Mutating a nanobody against diphthamide biosynthesis protein 3

The target is diphthamide biosynthesis protein 3, from Dikarya: MGAYYDEIEIEDMAWDADKGVYHYPCPCGDRFEISRKQLANYEDLATCPSCSLIIRVVYDPLDFEDEEEEEEESVSSSESDDEPFEDAMEKLTLNGSD

The starting nanobody, numbered sequentially rather than by an antibody scheme, is: DVQLVESGGGLVQPGGSLRLSCAASGFISSITTESWFRQAPGKEREFIGAILVSKGITYYADSEKGRFTISRDNSKNTLYLQMNSLRPEDTAVYYCAAMARDPYYPKEFSYYWGQGTLVTVSS

Structure prediction before any mutation:
Amino acid sequence: MGAYYDEIEIEDMAWDADKGVYHYPCPCGDRFEISRKQLANYEDLATCPSCSLIIRVVYDPLDFEDEEEEEEESVSSSESDDEPFEDAMEKLTLNGSD
Amino acid sequence: DVQLVESGGGLVQPGGSLRLSCAASGFISSITTESWFRQAPGKEREFIGAILVSKGITYYADSEKGRFTISRDNSKNTLYLQMNSLRPEDTAVYYCAAMARDPYYPKEFSYYWGQGTLVTVSS
Repeated sequence: MGAYYDEIEIEDMAWDADKGVYHYPCPCGDRFEISRKQLANYEDLATCPSCSLIIRVVYDPLDFEDEEEEEEESVSSSESDDEPFEDAMEKLTLNGSD
Repeated sequence: DVQLVESGGGLVQPGGSLRLSCAASGFISSITTESWFRQAPGKEREFIGAILVSKGITYYADSEKGRFTISRDNSKNTLYLQMNSLRPEDTAVYYCAAMARDPYYPKEFSYYWGQGTLVTVSS
């Protein structure tokens, strides 16, 4: 991925429990953010909301599979379809009903 | 613990070029990233771009259109901003900044700012 500014280990990011995101400081003065749900969904790019600078978060997706059971149930089969995030949430709910 | 001093600002005609310098001193080994910003009169400070010091990788704000180039001379600990094809809209005070890790709490960062150097683009 040549589109990102830097690669940062997840262990170097700060956890914000109130917002449910990891933070890392951005050169523009704001912070990069990435949620546990994003990481569990194999999203490894954190974007700064103020300047759109991008970092790649280096992490093991398996570490997040155990933390979010709902995402584990739905993500493995739908991931290859490139479905919208909202549709994935709906499939999670429907599958749980079945 | 990090000090930044900008230089190279001045008056330049539209279409001209100017190179700004930012010399870093103090605990420079803790610097991870250096950046350029500018602030035009009556406007908010604008991010121009940054360089990751260890790898030399540069990034520019989406609004930058390839007229500005960021570089660094690691032997002199000096950050540069090369500005070409200058326009009156580029008139601003230009600031350099550095992000540095705390030597005792390495997950913590501090920002350091220079005093700024004025660039005026006018005929």

All structures and binding effects described here are computed predictions, not measurements.

The Asp102Asn and Ser110Thr variant, modelled in complex with the target, seemingly binds about as well as the starting nanobody. Both mutations lie in CDR3, one removing a negative charge and the other adding a methyl group. Neither design can be placed reliably on the target, and the starting sequence remains the parent, the best design so far.

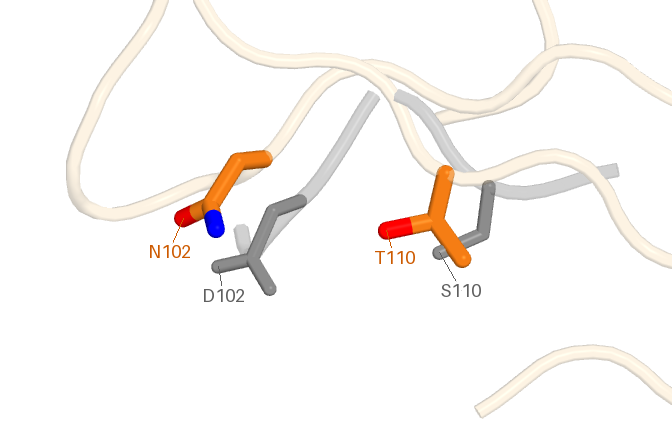
Asp102Asn and Ser110Thr, with old side chains gray and new ones orange; target residues, blue in close-ups, are here too distant to draw. Dashes in these pictures mark polar contacts in a single prediction; the text counts only contacts that most of the models share.

No effect on affinity is expected from Leu52His. It puts a polar ring in place of a hydrophobic CDR2 side chain, but the binding geometry stays uncertain, leaving no contacts to interpret.

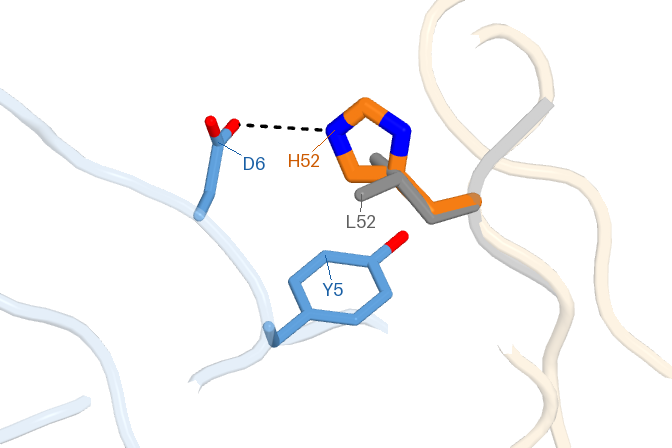
Leu52His, with target Tyr5 and Asp6.

For the Ser35Ile and Tyr111Phe variant, the predicted strength of binding shrinks. Each mutation removes a hydroxyl, in CDR1 and CDR3 respectively, and isoleucine also adds bulk. There is no dependable structure to explain the loss, and neither mutation can be blamed alone.

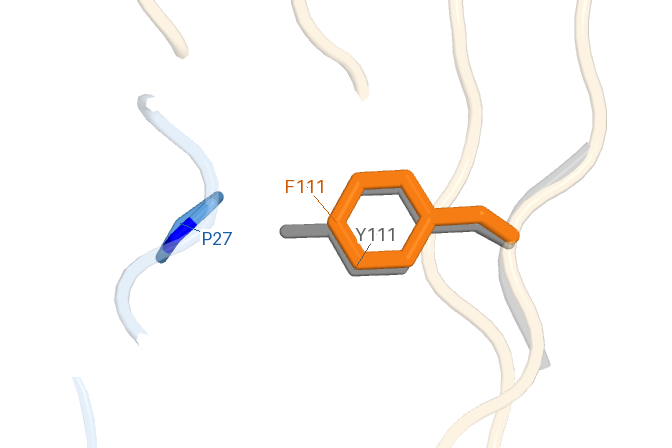
Tyr111Phe, with target Pro27.

The modelled Arg101Tyr and Lys107Arg variant is seemingly a weaker binder. CDR3 trades one positive side chain for an aromatic ring and reshapes another. How the nanobody sits is still unresolved, so the cause is unknown.

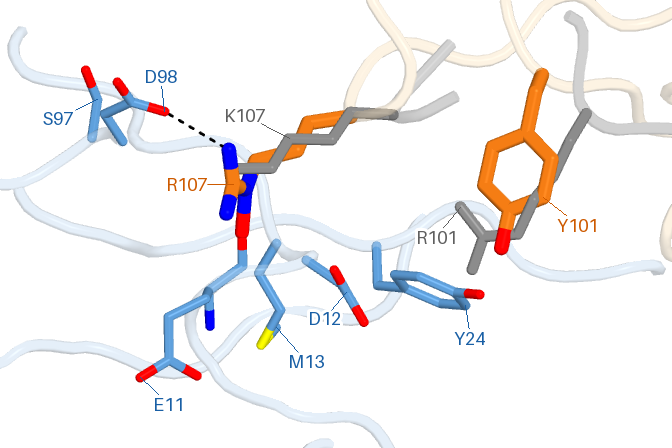
Arg101Tyr and Lys107Arg, with target residues including Glu11, Asp12, Met13 and Tyr24.

The predicted effect of Thr33Asp on affinity is strongly beneficial. The nanobody now takes up a well-defined position, in which Asp33 of CDR1 hydrogen-bonds to target Tyr5 and rests against both that tyrosine and target Pro27. A carboxylate is a good acceptor for a tyrosine hydroxyl, so this pairing plausibly anchors the complex. The variant becomes the parent.

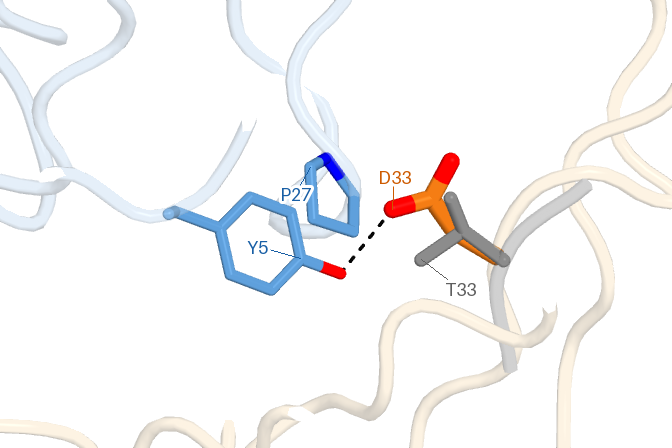
Thr33Asp, with target Tyr5 and Pro27.

For the Pro106Arg variant, the computed strength of binding grows. The CDR3 proline has no lasting contact with the target, whereas arginine forms a salt bridge with target Asp12. Next door, binder Lys107 gives up a hydrogen bond to the backbone of target Glu11 and settles against Met13. A long, positive side chain appears to suit this acidic stretch, and Arg106 is carried forward.

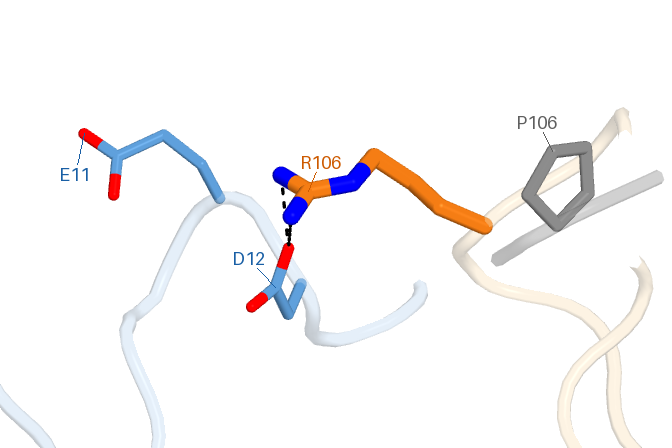
Pro106Arg, with target Glu11 and Asp12.

The Ile51Pro variant, modelled on the target, is seemingly a far weaker binder. Ile51 in CDR2 hydrogen-bonds through its backbone to target Tyr5, which the proline only grazes. The nanobody shifts, and its Leu52 backbone bond and Ile57 packing with Tyr5 disappear too, although its Lys55 gains a salt bridge to target Glu7. Proline lacks an amide hydrogen and restricts the backbone, which probably disrupts this pairing.

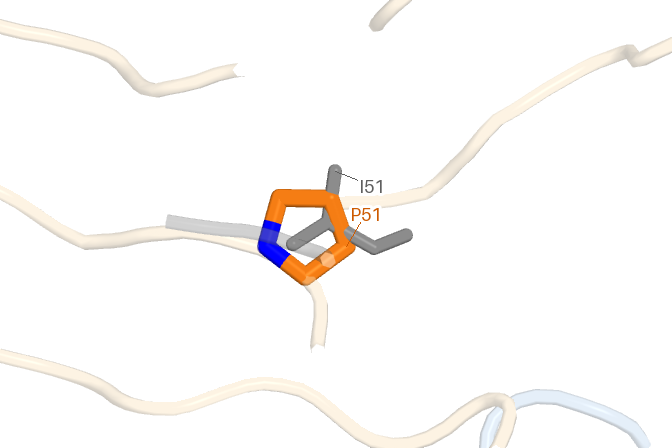
Ile51Pro, with no target residue near enough to draw.

The expected effect of the reversion Asp33Thr on affinity is strongly detrimental. Threonine still hydrogen-bonds to target Tyr5 and touches Pro27, which binder Phe47 now also reaches, but it no longer lies against the tyrosine. A hydrogen bond alone is apparently not enough, and aspartate's charge or fit may be what matters. Asp33 stays.

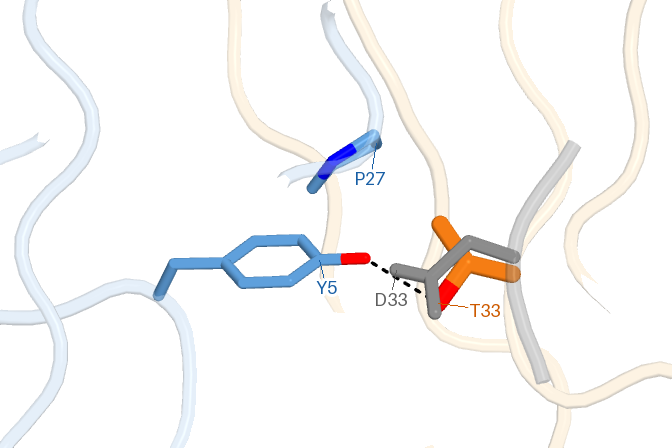
Asp33Thr, with target Tyr5 and Pro27.

For the Leu52Ile variant, the predicted strength of binding shrinks sharply. Isoleucine still sits against target Tyr5 and Asp6, but binder positions 51 and 52 lose their backbone hydrogen bonds to Tyr5, and binder Asp33 leaves target Pro27. A new salt bridge from binder Lys55 to target Asp6 does not compensate. Isoleucine branches closer to the backbone than leucine and may distort this part of CDR2.

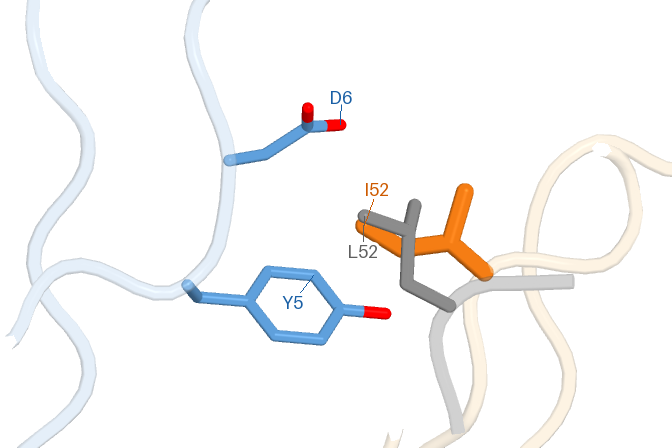
Leu52Ile, with target Tyr5 and Asp6.

The Met99Ile and Tyr111Trp variant is seemingly a stronger binder in the modelled complex. In CDR3, Ile99 covers target Pro25 and Pro27 as methionine does, while Trp111 keeps tyrosine's contact with target Pro27 and Gly29 but loses its hydrogen bond to the Cys26 backbone. The nanobody resettles, bringing its Phe47 onto target Pro27 and moving its Tyr59 hydrogen bond from the backbone of target Cys51 to that of Ser52. A better hydrophobic fit around the prolines is a reasonable inference, though the credit cannot be divided. Both mutations join the parent.

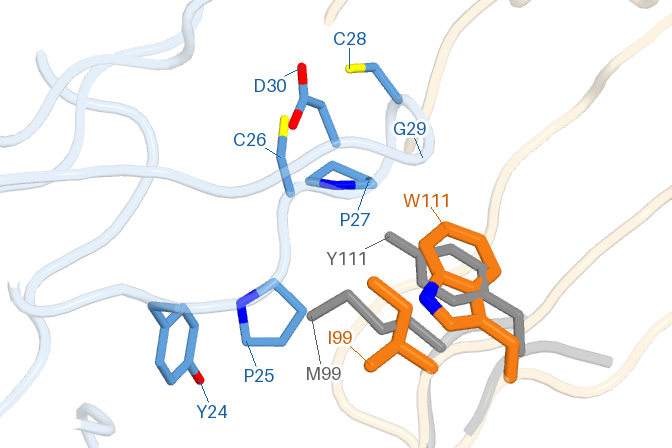
Met99Ile and Tyr111Trp, with the target segment from Tyr24 to Asp30.

The computed effect of Asp33Ala on affinity is detrimental. Alanine's side chain cannot hydrogen-bond and scarcely reaches target Tyr5 or Pro27. As the nanobody moves, its Leu52 backbone bond and Ile57 contact with Tyr5 are lost too, suggesting that Asp33 helps keep the tyrosine aligned with CDR2.

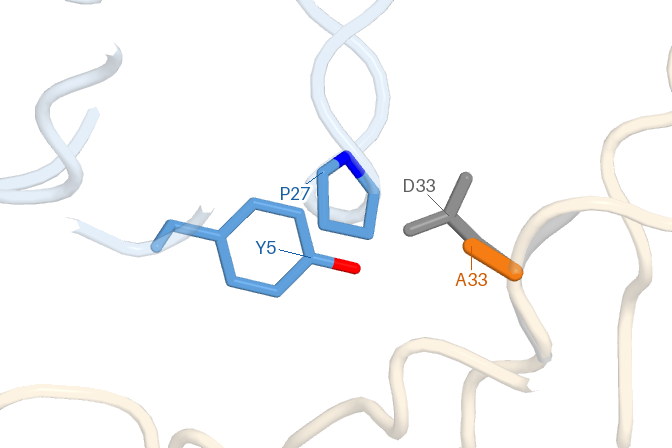
Asp33Ala, with target Tyr5 and Pro27.

For the Arg106Tyr variant, the expected strength of binding shrinks. In the current parent, Arg106 forms salt bridges with target Glu9 and Asp12 and lies along Glu11. Tyrosine merely rests on Asp12, and a new hydrogen bond from binder Arg101 to target Tyr24 does not make up the difference. With both proline and tyrosine trailing arginine, positive charge probably matters here.

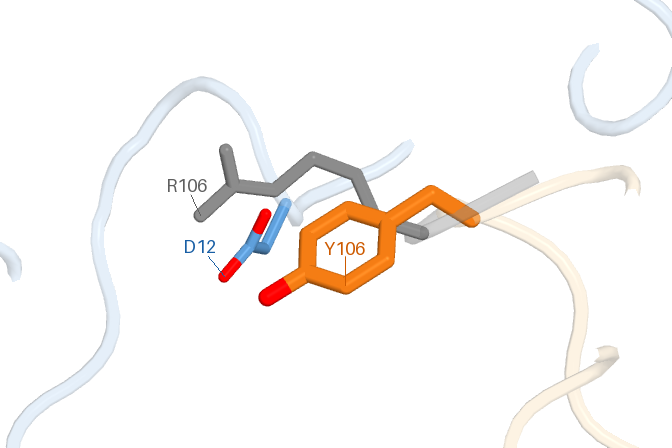
Arg106Tyr, with target Asp12.

The Lys107His variant, modelled with the target, is seemingly no different as a binder. Lysine lies across target Glu11, Asp12 and Met13, and histidine covers Asp12, Met13 and Ala14 instead. The lysine makes no salt bridge, which may explain why a mostly neutral ring can stand in. The parent keeps Lys107.

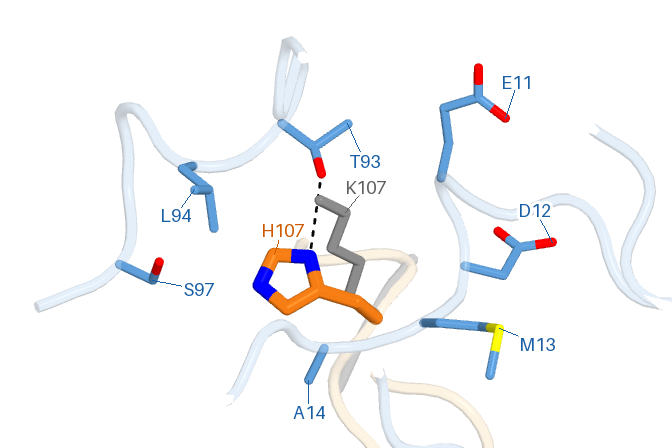
Lys107His, with target residues including Glu11, Asp12, Met13 and Ala14.

Little effect on affinity is expected from Arg101His. This CDR3 position loses its salt bridge to target Asp12, but histidine hydrogen-bonds to target Tyr24 and nestles against it and Pro25. The complex adjusts, with binder Arg106 also bonding to Tyr24. Gains and losses seem to cancel, and the parent is unchanged.

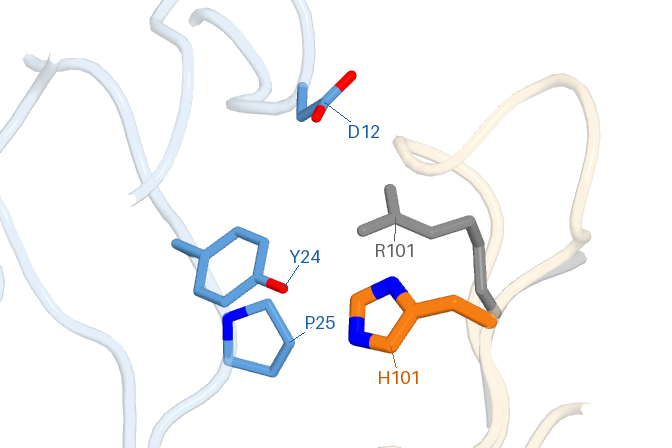
Arg101His, with target Asp12, Tyr24 and Pro25.

For the Tyr59Gly and Lys107Arg variant, the predicted strength of binding persists. Glycine gives up the CDR2 tyrosine's contact with target Cys51, Ser52 and Leu53, including its hydrogen bond. In the shifted complex, Arg107 gains hydrogen bonds to the backbone of target Glu11, Met13 and Ser97. One mutation may offset the other, but neither is tested alone, and neither is kept.

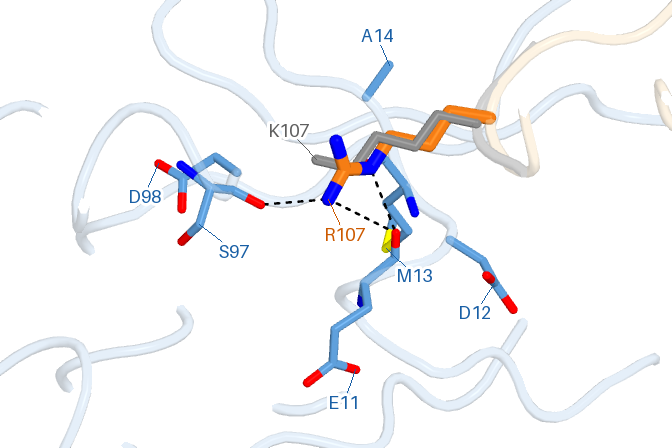
Lys107Arg, with target residues including Glu11, Asp12, Met13 and Ser97.

The modelled Ile57Arg and Trp111Tyr variant is seemingly a weaker binder. In CDR2, Arg57 keeps isoleucine's contact with target Tyr5 and adds hydrogen bonds to the Tyr4 and Tyr5 backbone. Binder Tyr111 regains its bond to the target Cys26 backbone but lies on Pro25 rather than Pro27 and Gly29, and binder Asp33 also slips off Pro27. Poorer packing may outweigh the added hydrogen bonds, though the mutations' effects cannot be separated.

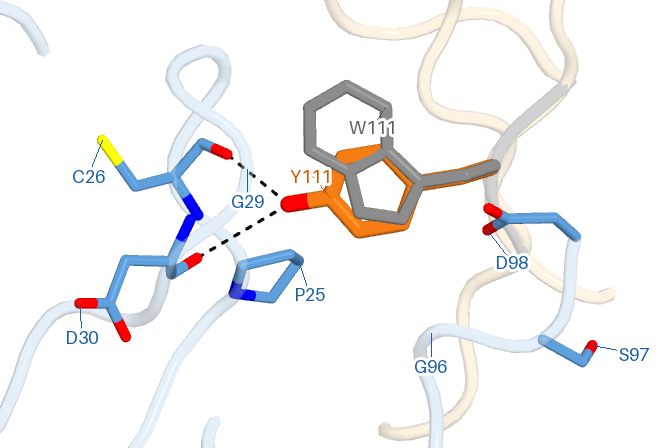
Trp111Tyr, with target residues including Pro25, Cys26 and Gly29.

The predicted effect of Ile51Tyr with Leu52Met on affinity is detrimental. Methionine still touches target Tyr5 and Asp6, but the new tyrosine hardly meets the target, and both positions lose their backbone hydrogen bonds to Tyr5. Whichever mutation is responsible, the loss echoes Ile51Pro and Leu52Ile and again points to the geometry of the CDR2 backbone.

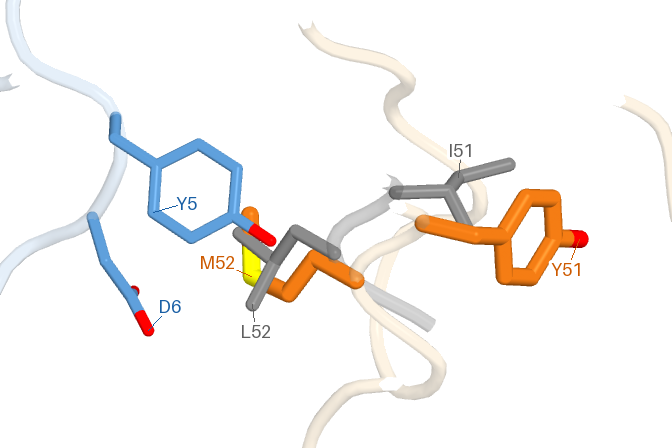
Ile51Tyr and Leu52Met, with target Tyr5 and Asp6.

For Asp33Thr, now made in the parent carrying Ile99 and Trp111, the computed strength of binding shrinks. Threonine again keeps the hydrogen bond to target Tyr5 without packing against it. The nanobody shifts, its Ile57 leaves Tyr5, and its Tyr59 bonds to the target backbone at Tyr4 and Tyr5 instead of Ser52. The penalty is smaller than before, but aspartate is favored in both backgrounds.

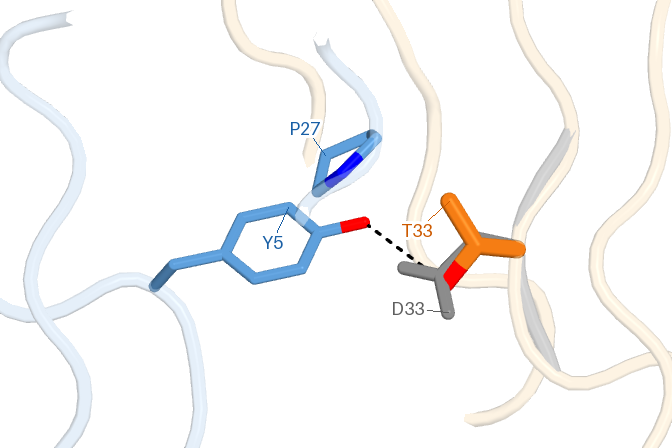
Asp33Thr, with target Tyr5 and Pro27.

The Phe109Leu variant, modelled in the complex, is seemingly a weaker binder. Leucine touches target Tyr24 and Pro25 just as the CDR3 phenylalanine does, but the nanobody moves. Binder Arg106 loses its salt bridge to target Asp12 and its contact with Glu11, and binder Lys107 comes off Asp12. The aromatic ring may help hold the loop against the acidic stretch, and Phe109 stays.

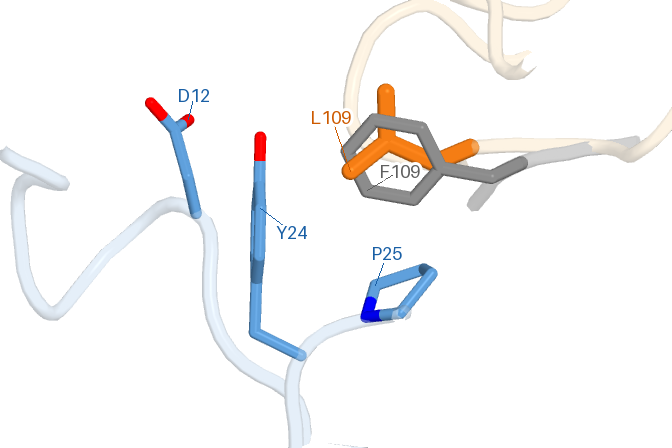
Phe109Leu, with target Asp12, Tyr24 and Pro25.

The best design overall carries Thr33Asp, Met99Ile, Pro106Arg and Tyr111Trp. It has a confidently modelled interface and is predicted to bind far better than the starting nanobody.

Its sequence is: DVQLVESGGGLVQPGGSLRLSCAASGFISSITDESWFRQAPGKEREFIGAILVSKGITYYADSEKGRFTISRDNSKNTLYLQMNSLRPEDTAVYYCAAIARDPYYRKEFSWYWGQGTLVTVSS

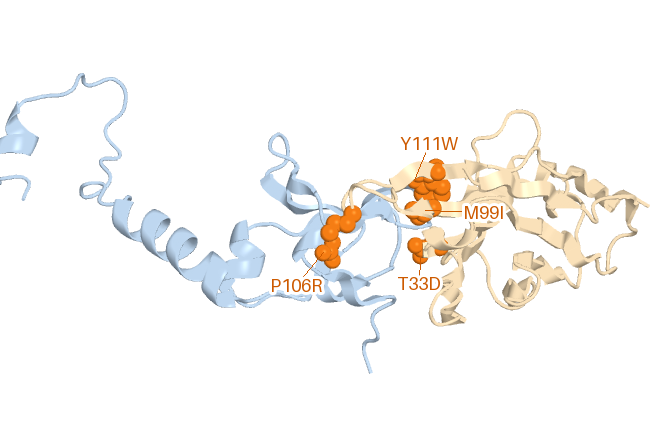
The final complex, with the target pale blue, the binder pale orange and side chains that differ from the start as orange spheres.

The predictions favor a binder that grips target Tyr5 with both side chains and backbone. Binder position 33 does best as aspartate, which combines a hydrogen bond with packing against the tyrosine as neither threonine nor alanine does. Binder Ile51 and Leu52 supply the backbone hydrogen bonds, with Ile57 alongside. Mutations that disturb these bonds are best avoided, even one as mild-looking as leucine to isoleucine.

Over the target segment from Tyr24 to Gly29, the predictions favor hydrophobic and aromatic side chains: binder Ile99 and Trp111 as a pair, and phenylalanine rather than leucine at 109. The nanobody's framework residues Phe37 and Phe47 also cover target Cys28, and its Ser35 bonds to the Pro27 backbone, although no variant isolates their contributions.

At target Glu9 and Asp12, the predictions favor the long, positive side chain of binder Arg106 over proline or tyrosine, while binder positions 101 and 107 each tolerate histidine. An extra salt bridge or hydrogen bond elsewhere appears to be a poor trade when it comes with a looser hold on target Tyr5 or Pro27.